The nanobody covered a patch of a bacterial DUF1874 domain-containing protein made mostly of strands, bordered by a helix, a loop and the chain's N-terminus. The structures here are predictions, and the binding outcomes were calculated from their interfaces rather than measured.

Target sequence: MKLGLLNTSICTACGTFKLEDLTIEEAKKIAKENKNNLLSAIGHDSTAEIMSEILEVPVEVNRIQFVQEAGQAALVFKILGRPKEGQILDKKAVEEIGYKFQLLGRLD

Starting nanobody (VHH): DVQLVESGGGLVQPGGSLRLSCVASGFFIFIDIMGWVRQAPGKGLEWVSEIRISGSTYYADSVKGRFAISRDNAKNTLYLQMNRLKPEDTAVYYCARGEVRRLRNLYAGQGTQVTVSS

Co-folded model of the target and the binder:
């Protein structure tokens, strides 16, 4: 069972889900603890690069449909606003806009 | 399927130490509250300790300062370090997932016996 990496919080099945905000330190700890057991569903190069820098683990680009299994967790990267029109989305831009990580757990 | 397997119990003299382990399968242990409950001979369940998703730890007054709960997310394993053991700590110890402190909606293993005796 792999730790999912997502850029949206979505329930992919009927079940009980728990969504918790994480501090950046908590997100880094979880990512590093699972560094050899990640399943990325991050479809954009810029997002994967930004997440890799913040989490300090490699985040791959992988254009898949993530389907969360019972007992599986996903680490969700959420940008807290929209970039300005024409703004290049890089780490500096994401830091100015604001971001957070969330833990999406499927309990059943 | 969800499974919790406790180990590390045994017979120990008062003042001694034991480290309990709980290996979880079928779920990541950090998606929910994990903890320890115990049942002394002829008694009901008693909450011992829990660790929350955040990593914050909580203890029953009777074990505070003597017991330490921890987890290793990479090994999907929960621990209970028990120090300065007393005869009243004698019980079957269960690893549990759910509303552990409230003793509600628990998934628990089969338990490991801890006996503290001279």
């Amino acid at each position: 069972m792999k730790l999912g990496l997502l850029n949206t919080s979505i329930c992919t099945a009927c079940g009980t889900f728990k969504l918790e905000d994480l501090t950046i330190e908590e997100a880094k700890k979880i990512a590093k603890e699972n560094k050899n057991n990640l399943l990325s569903a991050i479809g954009h190069d810029s997002t994967a690069e930004i997440m890799s820098e913040i989490l300090e683990v490699p985040v791959e680009v992988n254009r898949i449909q993530f389907v969360q299994e019972a007992g599986q967790a996903a680490l969700v990267f959420k940008i807290l606003g929209r970039p300005k029109e024409g703004q290049i989305l890089d780490k500096k831009a994401v830091e100015e806009i604001g971001y957070k990580f969330q833990l999406l757990g499927r309990l059943d | 399927d969800v499974q919790l397997v406790e180990s590390g119990g045994g017979l120990v003299q008062p003042g001694g130490s034991l480290r309990l382990s709980c290996v979880a399968s079928g779920f990541f242990i950090f998606i929910d509250i994990m903890g320890w409950v115990r049942q002394a001979p002829g008694k009901g369940l008693e909450w011992v300790s829990e660790i929350r998703i955040s990593g914050s730890t909580y203890y029953a007054d009777s074990v505070k300062g003597r017991f330490a709960i921890s987890r290793d997310n990479a090994k999907n394993t929960l621990y209970l370090q028990m120090n300065r053991l007393k005869p009243e700590d004698t019980a079957v110890y269960y690893c549990a997932r759910g509303e552990v402190r409230r003793l509600r909606n628990l998934y628990a293993g089969q338990g490991t016996q801890v006996t503290v005796s001279s």

Numbering runs sequentially along each chain, with no antibody scheme. Each step was compared with the parent, meaning the best design up to that point.

## Step 1: F28R, F30Y, I31N

Binder F28 lay against target M1, K2, L3, Q72 and A73, with a backbone-to-backbone hydrogen bond to G71. Binder F30 touched target I30, A73 and L103, while binder I31 met target G71, A73, G105 and L107. Swapping all three was computed to be strongly unfavorable, and the parent stayed. No reliable pose emerged. Making three nonpolar contacts more polar probably cost too much, though no single swap can be blamed.

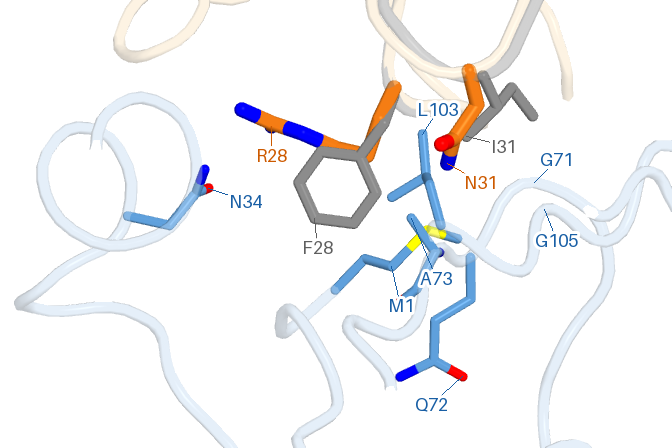
F28R and I31N are laid onto the parent's pose, with old side chains in gray, new ones in orange and target residues, including M1, A73 and G105, in blue. Each close-up shows one of several predicted models, with close polar atoms joined by dashes; the text follows the consensus of the predictions, so the two can differ.

## Step 2: F28M

This swap replaced the ring lying between the target's first three residues and its Q72 and A73. It was computed to be favorable, and M28 was carried forward. Methionine kept the same neighbors and the backbone bond to target G71. The contacts alone don't explain the gain, but a flexible chain may fit there more comfortably than a rigid ring.

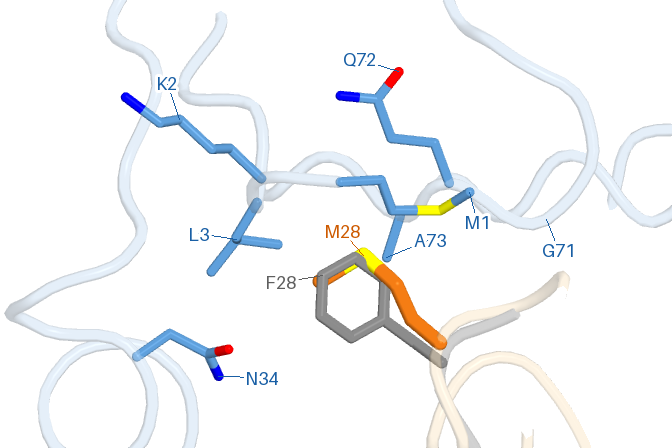
F28M is shown with target M1, K2, L3, G71, Q72 and A73.

## Step 3: D32Y

Binder D32 formed a salt bridge with target K18. Tyrosine came out as favorable in the computation and joined the parent. It rested against target G71 and L107 and hydrogen-bonded to the L107 backbone. Binder R97 lost its own bond to that backbone, and binder F30 lost a contact with target L3. The added packing and hydrogen bond apparently outweighed these losses and the salt bridge, which is often worth little when exposed to water.

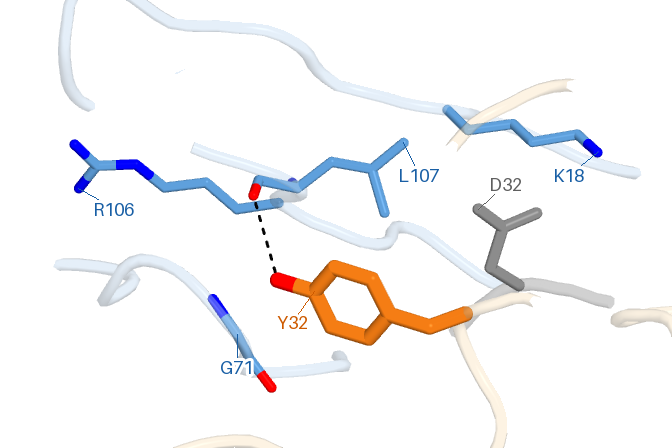
D32Y appears beside target K18, G71, R106 and L107.

## Step 4: I31H

In this parent, binder I31 sat against target G71, G105 and L107. Histidine was computed to be highly unfavorable and was dropped. The variant could not be placed with confidence, so its contacts are unknown. A flat, polar ring is plausibly a poor match for a surface of glycines and leucine.

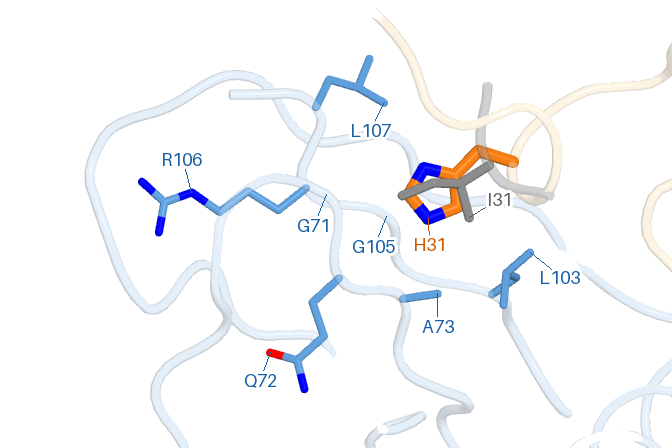
I31H is drawn with target G71, A73, G105 and L107.

## Step 5: I31G

Glycine removed the same side chain from over target G71, G105 and L107. The computed effect was again very unfavorable, and I31 stayed. There was no dependable pose. Target glycines leave room for a partner's side chain, so I31G probably left a gap, and it may also have loosened the binder's loop.

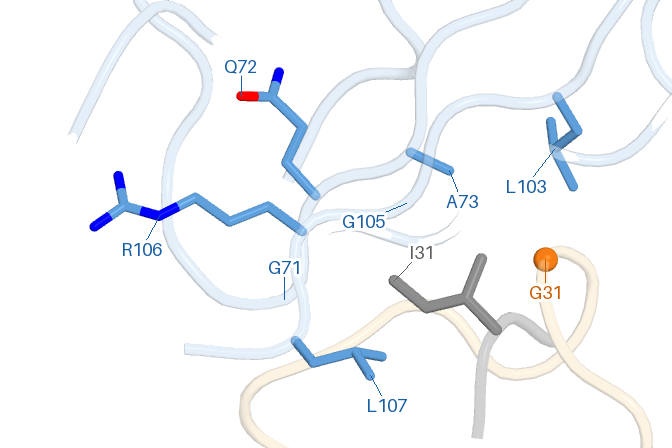
I31G is shown near target G71, A73, G105 and L107.

## Step 6: F30W

Binder F30 spanned I30 on the target's helix and A73 and L103 on its strands. Tryptophan was computed to be unfavorable, so the parent stood. W30 kept those partners and added target L3, but binder I31 lost touch with target G105. The larger ring may have gained its contact by displacing its neighbor.

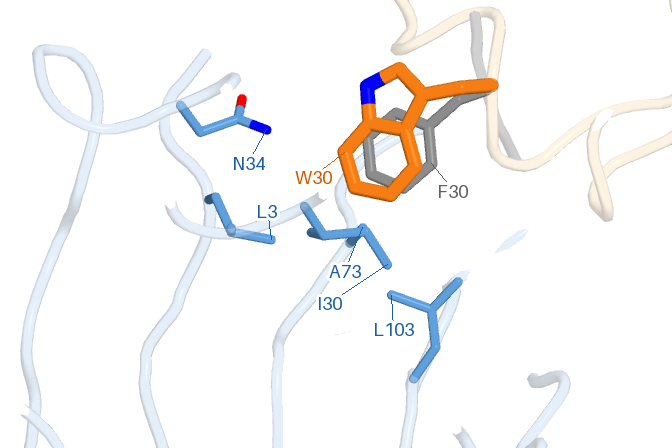
F30W appears among target L3, I30, N34, A73 and L103.

## Step 7: G26P, F30M, I53R

Binder G26 only grazed target M1 and A70, binder F30 lay on target I30, A73 and L103, and binder I53 hardly reached target K18 and E20. Together the swaps were computed to be favorable, and all three entered the parent.

P26 remained peripheral, and M30 kept the ring's partners. R53 formed a salt bridge with target E20 and leaned on target K18, despite their shared positive charge. Binder M28 lost contact with target K2, and binder N73 lost its hydrogen bond to target E33. The salt bridge, a proline-stiffened loop or methionine's adaptability could each have helped, but none was tested alone.

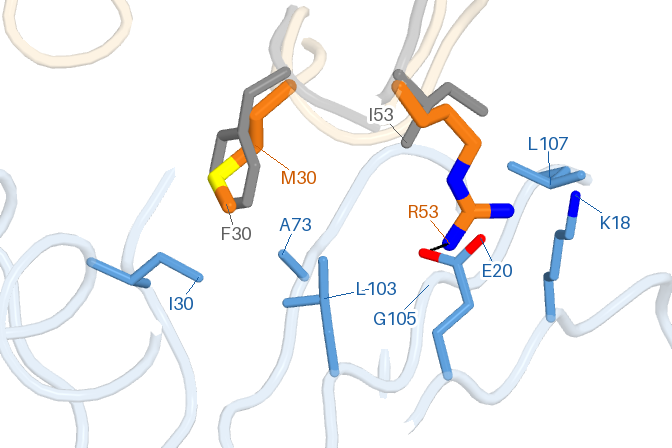
F30M and I53R are shown with target K18, E20, I30, A73 and L103.

## Step 8: F27L, M30R, I31V

Binder F27 rested on target G71, while binder M30 and I31 together covered target I30, G71, A73, L103, G105 and L107. This combination was computed to be sharply unfavorable and was discarded. No trustworthy pose was found. Arginine's charge in a nonpolar site is a reasonable suspect, although the two smaller side chains could also have lost packing.

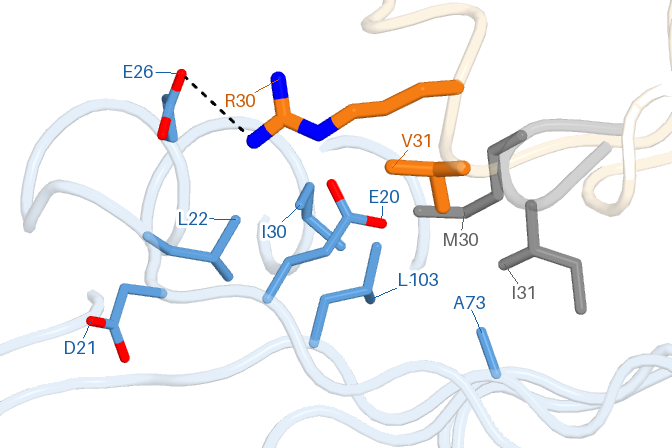
M30R and I31V are drawn with target E20, E26, I30, A73 and L103.

## Step 9: F27N, M28H, I31Q

All three original residues contacted target G71, with M28 also touching target M1, L3, Q72 and A73, and I31 target A73, G105 and L107. The computation made this set strongly unfavorable, leaving the parent in place. Its binding geometry was uncertain. As in step 1, several polar groups may have been costly to bury, but their effects cannot be separated.

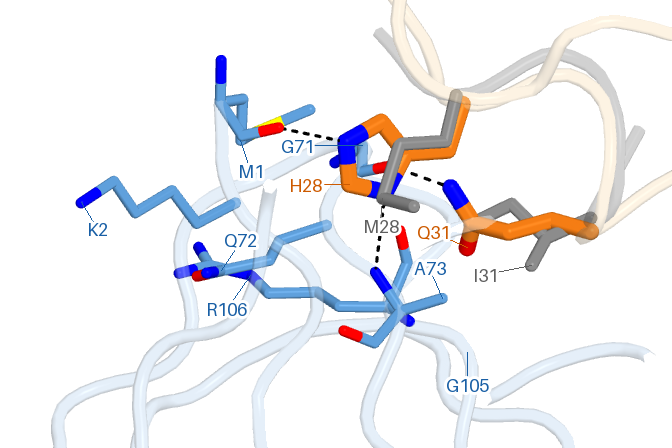
M28H and I31Q appear with target M1, G71, Q72, A73 and G105.

## Step 10: Y32N

Binder Y32 now lay against target G71 and L107 and hydrogen-bonded to both backbones. Asparagine was computed to be unfavorable by a wide margin and was not kept. The prediction gave no convincing pose. Asparagine can make hydrogen bonds, but it presumably lacked the reach and surface to bridge those two residues.

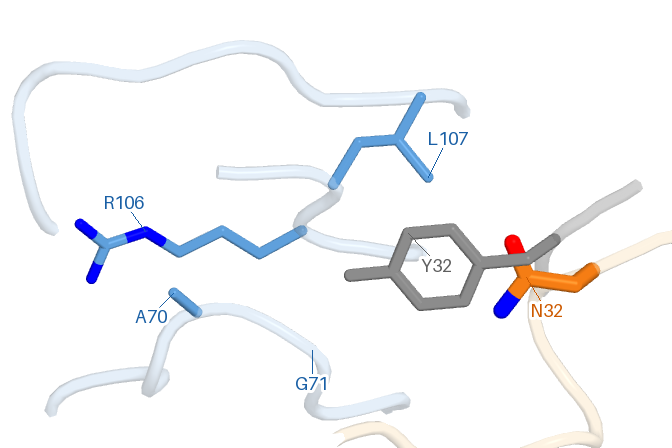
Y32N is shown beside target A70, G71, R106 and L107.

## Step 11: M28L

The side chain of binder M28 touched target M1, L3, Q72 and A73. With leucine, the computed result was heavily unfavorable, so methionine remained. L28 preserved the backbone bond to target G71 but packed only against A73. Both phenylalanine and methionine had reached the target's N-terminal residues, which suggests that leucine, though similarly hydrophobic, was too short or branched in an awkward place.

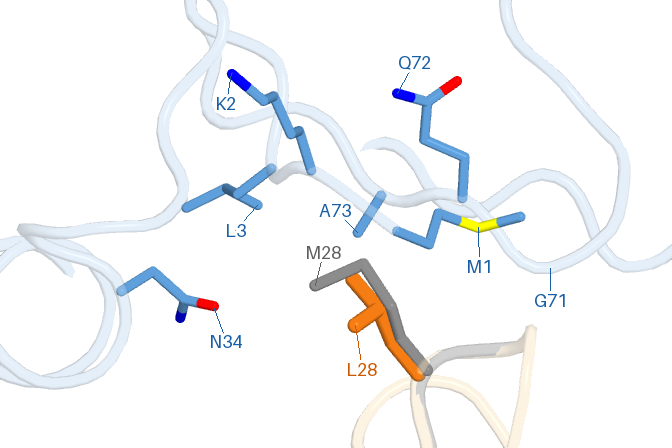
M28L is drawn with target M1, L3, G71, Q72 and A73.

## Step 12: F27Y, I31M, R53Q

Binder F27 contacted target G71, binder I31 covered target G71, A73, G105 and L107, and binder R53 paired with target E20 alongside K18. The trio was computed to be very unfavorable, and the parent was retained.

Y27 only brushed G71, and Q53 made faint contacts with no salt bridge. M31 kept isoleucine's partners, adding target Q72 and a hydrogen bond from its backbone to K18. Binder M28, M30 and S54 picked up target K2, L3 and E26, respectively, but M30 left target L103 and binder Y32 lost both interactions with G71. The new contacts apparently could not repay the lost ones, whichever swap was responsible.

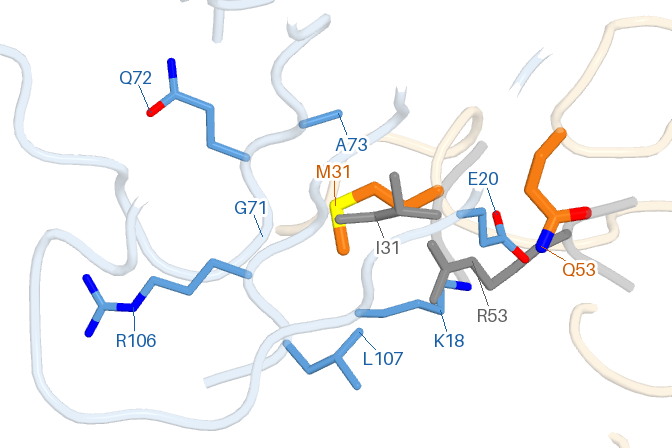
I31M and R53Q appear with target K18, E20, G71, Q72, A73 and L107.

## Step 13: Y32R

Arginine replaced the tyrosine bridging target G71 and L107. It was computed to be strongly unfavorable and was set aside. R32 still packed against L107 and bonded to its backbone, and it gained a salt bridge with target D108, but it no longer engaged G71. As with aspartate here, a charge pair seemed less valuable than tyrosine's hold on both residues.

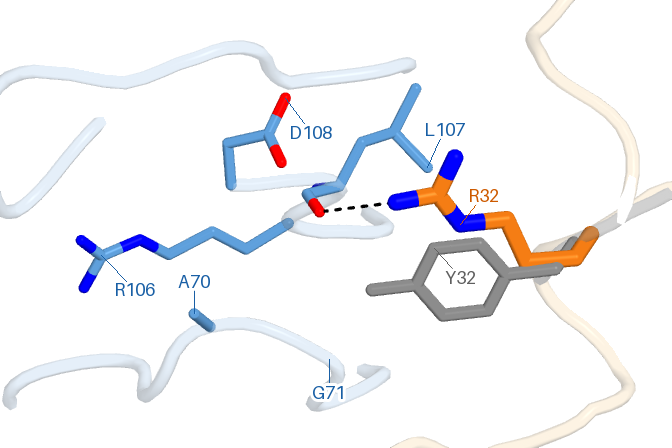
Y32R is shown with target G71, R106, L107 and D108.

## Step 14: Y32T

Threonine took the same position between target G71 and L107. This swap also came out highly unfavorable in the computation, and Y32 stayed. T32 made no consistent target contact, probably because it was too short. Binder M28 regained target K2, binder M30 traded target L103 for L3, and binder R53 reached L103, evidently without making up the loss.

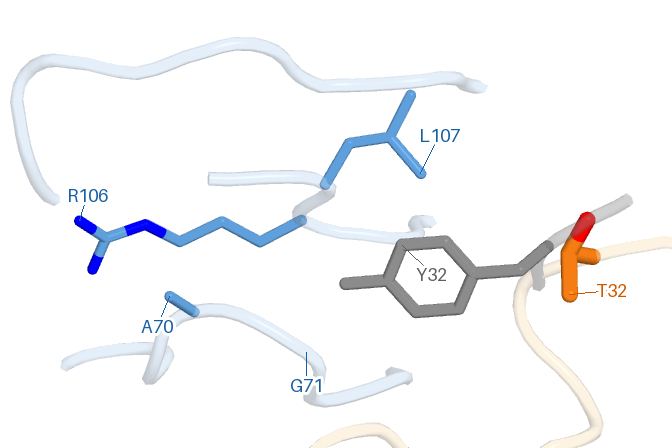
Y32T is drawn near target A70, G71, R106 and L107.

## Step 15: M30D

Binder M30 sat among target I30, A73 and L103. Aspartate was computed to be severely unfavorable and was not carried forward. No pose was reliable enough to read. Those three hydrocarbon side chains offer nothing to a carboxylate, so the likely costs were shedding water from a charge and losing packing.

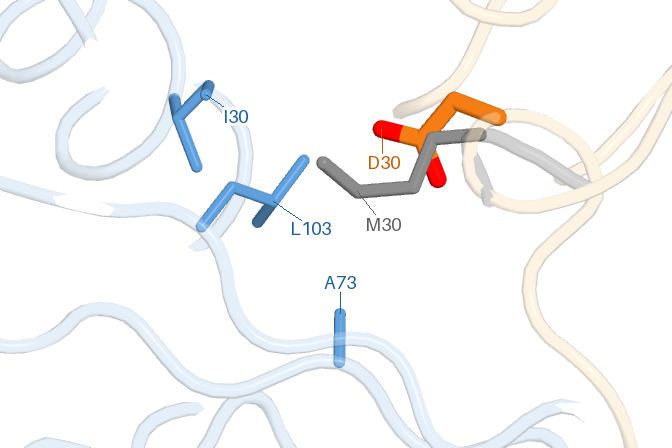
M30D is laid onto the parent's pose beside target I30, A73 and L103.

## Step 16: F27W

The ring of binder F27 rested on target G71. Enlarging it was computed to be strongly unfavorable, and the parent held. W27 scarcely met G71, although binder N73 recovered its hydrogen bond to target E33. Tyrosine had similarly lost most of this contact in step 12, so larger rings may sit poorly here, but the contacts don't fully explain the size of the drop.

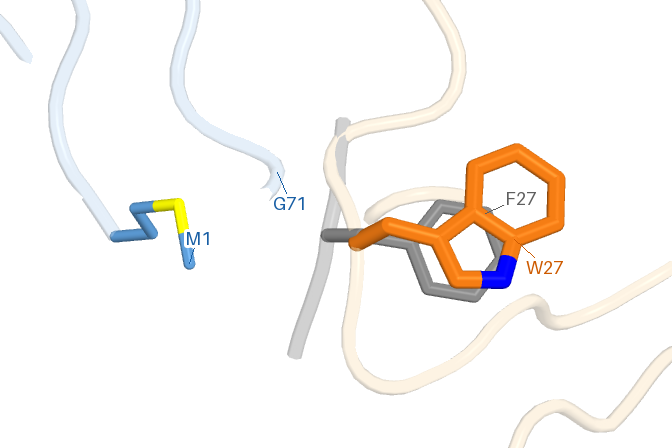
F27W appears with target M1 and G71.

## What the predictions favor

The best design overall came from step 7 and carried G26P, F28M, F30M, D32Y and I53R. It was computed to be far more favorable than the start, with a moderately confident predicted interface.

Final sequence: DVQLVESGGGLVQPGGSLRLSCVASPFMIMIYIMGWVRQAPGKGLEWVSEIRRSGSTYYADSVKGRFAISRDNAKNTLYLQMNRLKPEDTAVYYCARGEVRRLRNLYAGQGTQVTVSS

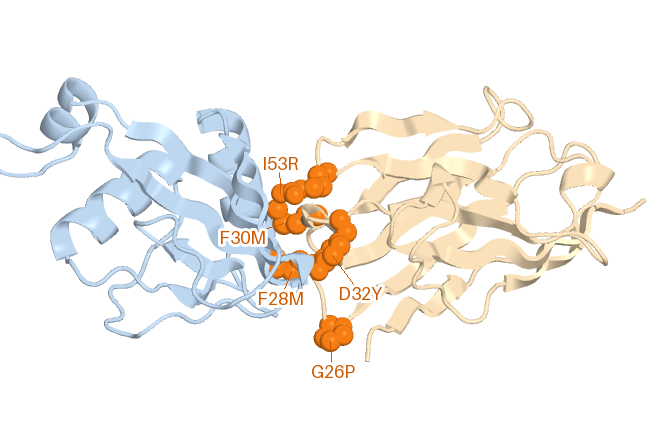
The whole final complex is shown with the target in pale blue, the binder in pale orange and the side chains that differ from the start as orange spheres.

The predictions favored a largely nonpolar stretch of binder, positions 27 to 32, anchored by hydrogen bonds to the backbones of target G71 and L107. Position 27 did best as phenylalanine against G71. Position 28 needed enough reach for target M1 and L3, with methionine ahead of phenylalanine and far ahead of leucine. Position 30 accepted methionine or phenylalanine against target I30, A73 and L103. Position 31 preferred isoleucine over target G71, G105 and L107, and position 32 preferred tyrosine bridging G71 and L107. Binder R53, facing target E20, and binder P26 belonged to the best design, though their individual value remained unresolved.

The predictions argued against charge at binder position 30, histidine or glycine at 31, tryptophan at 27 or 30, and short or charged side chains at 32. They also disfavored making several of the nonpolar contacts polar at once, or gaining extra contacts at the expense of the fit around target G71, G105 and L107.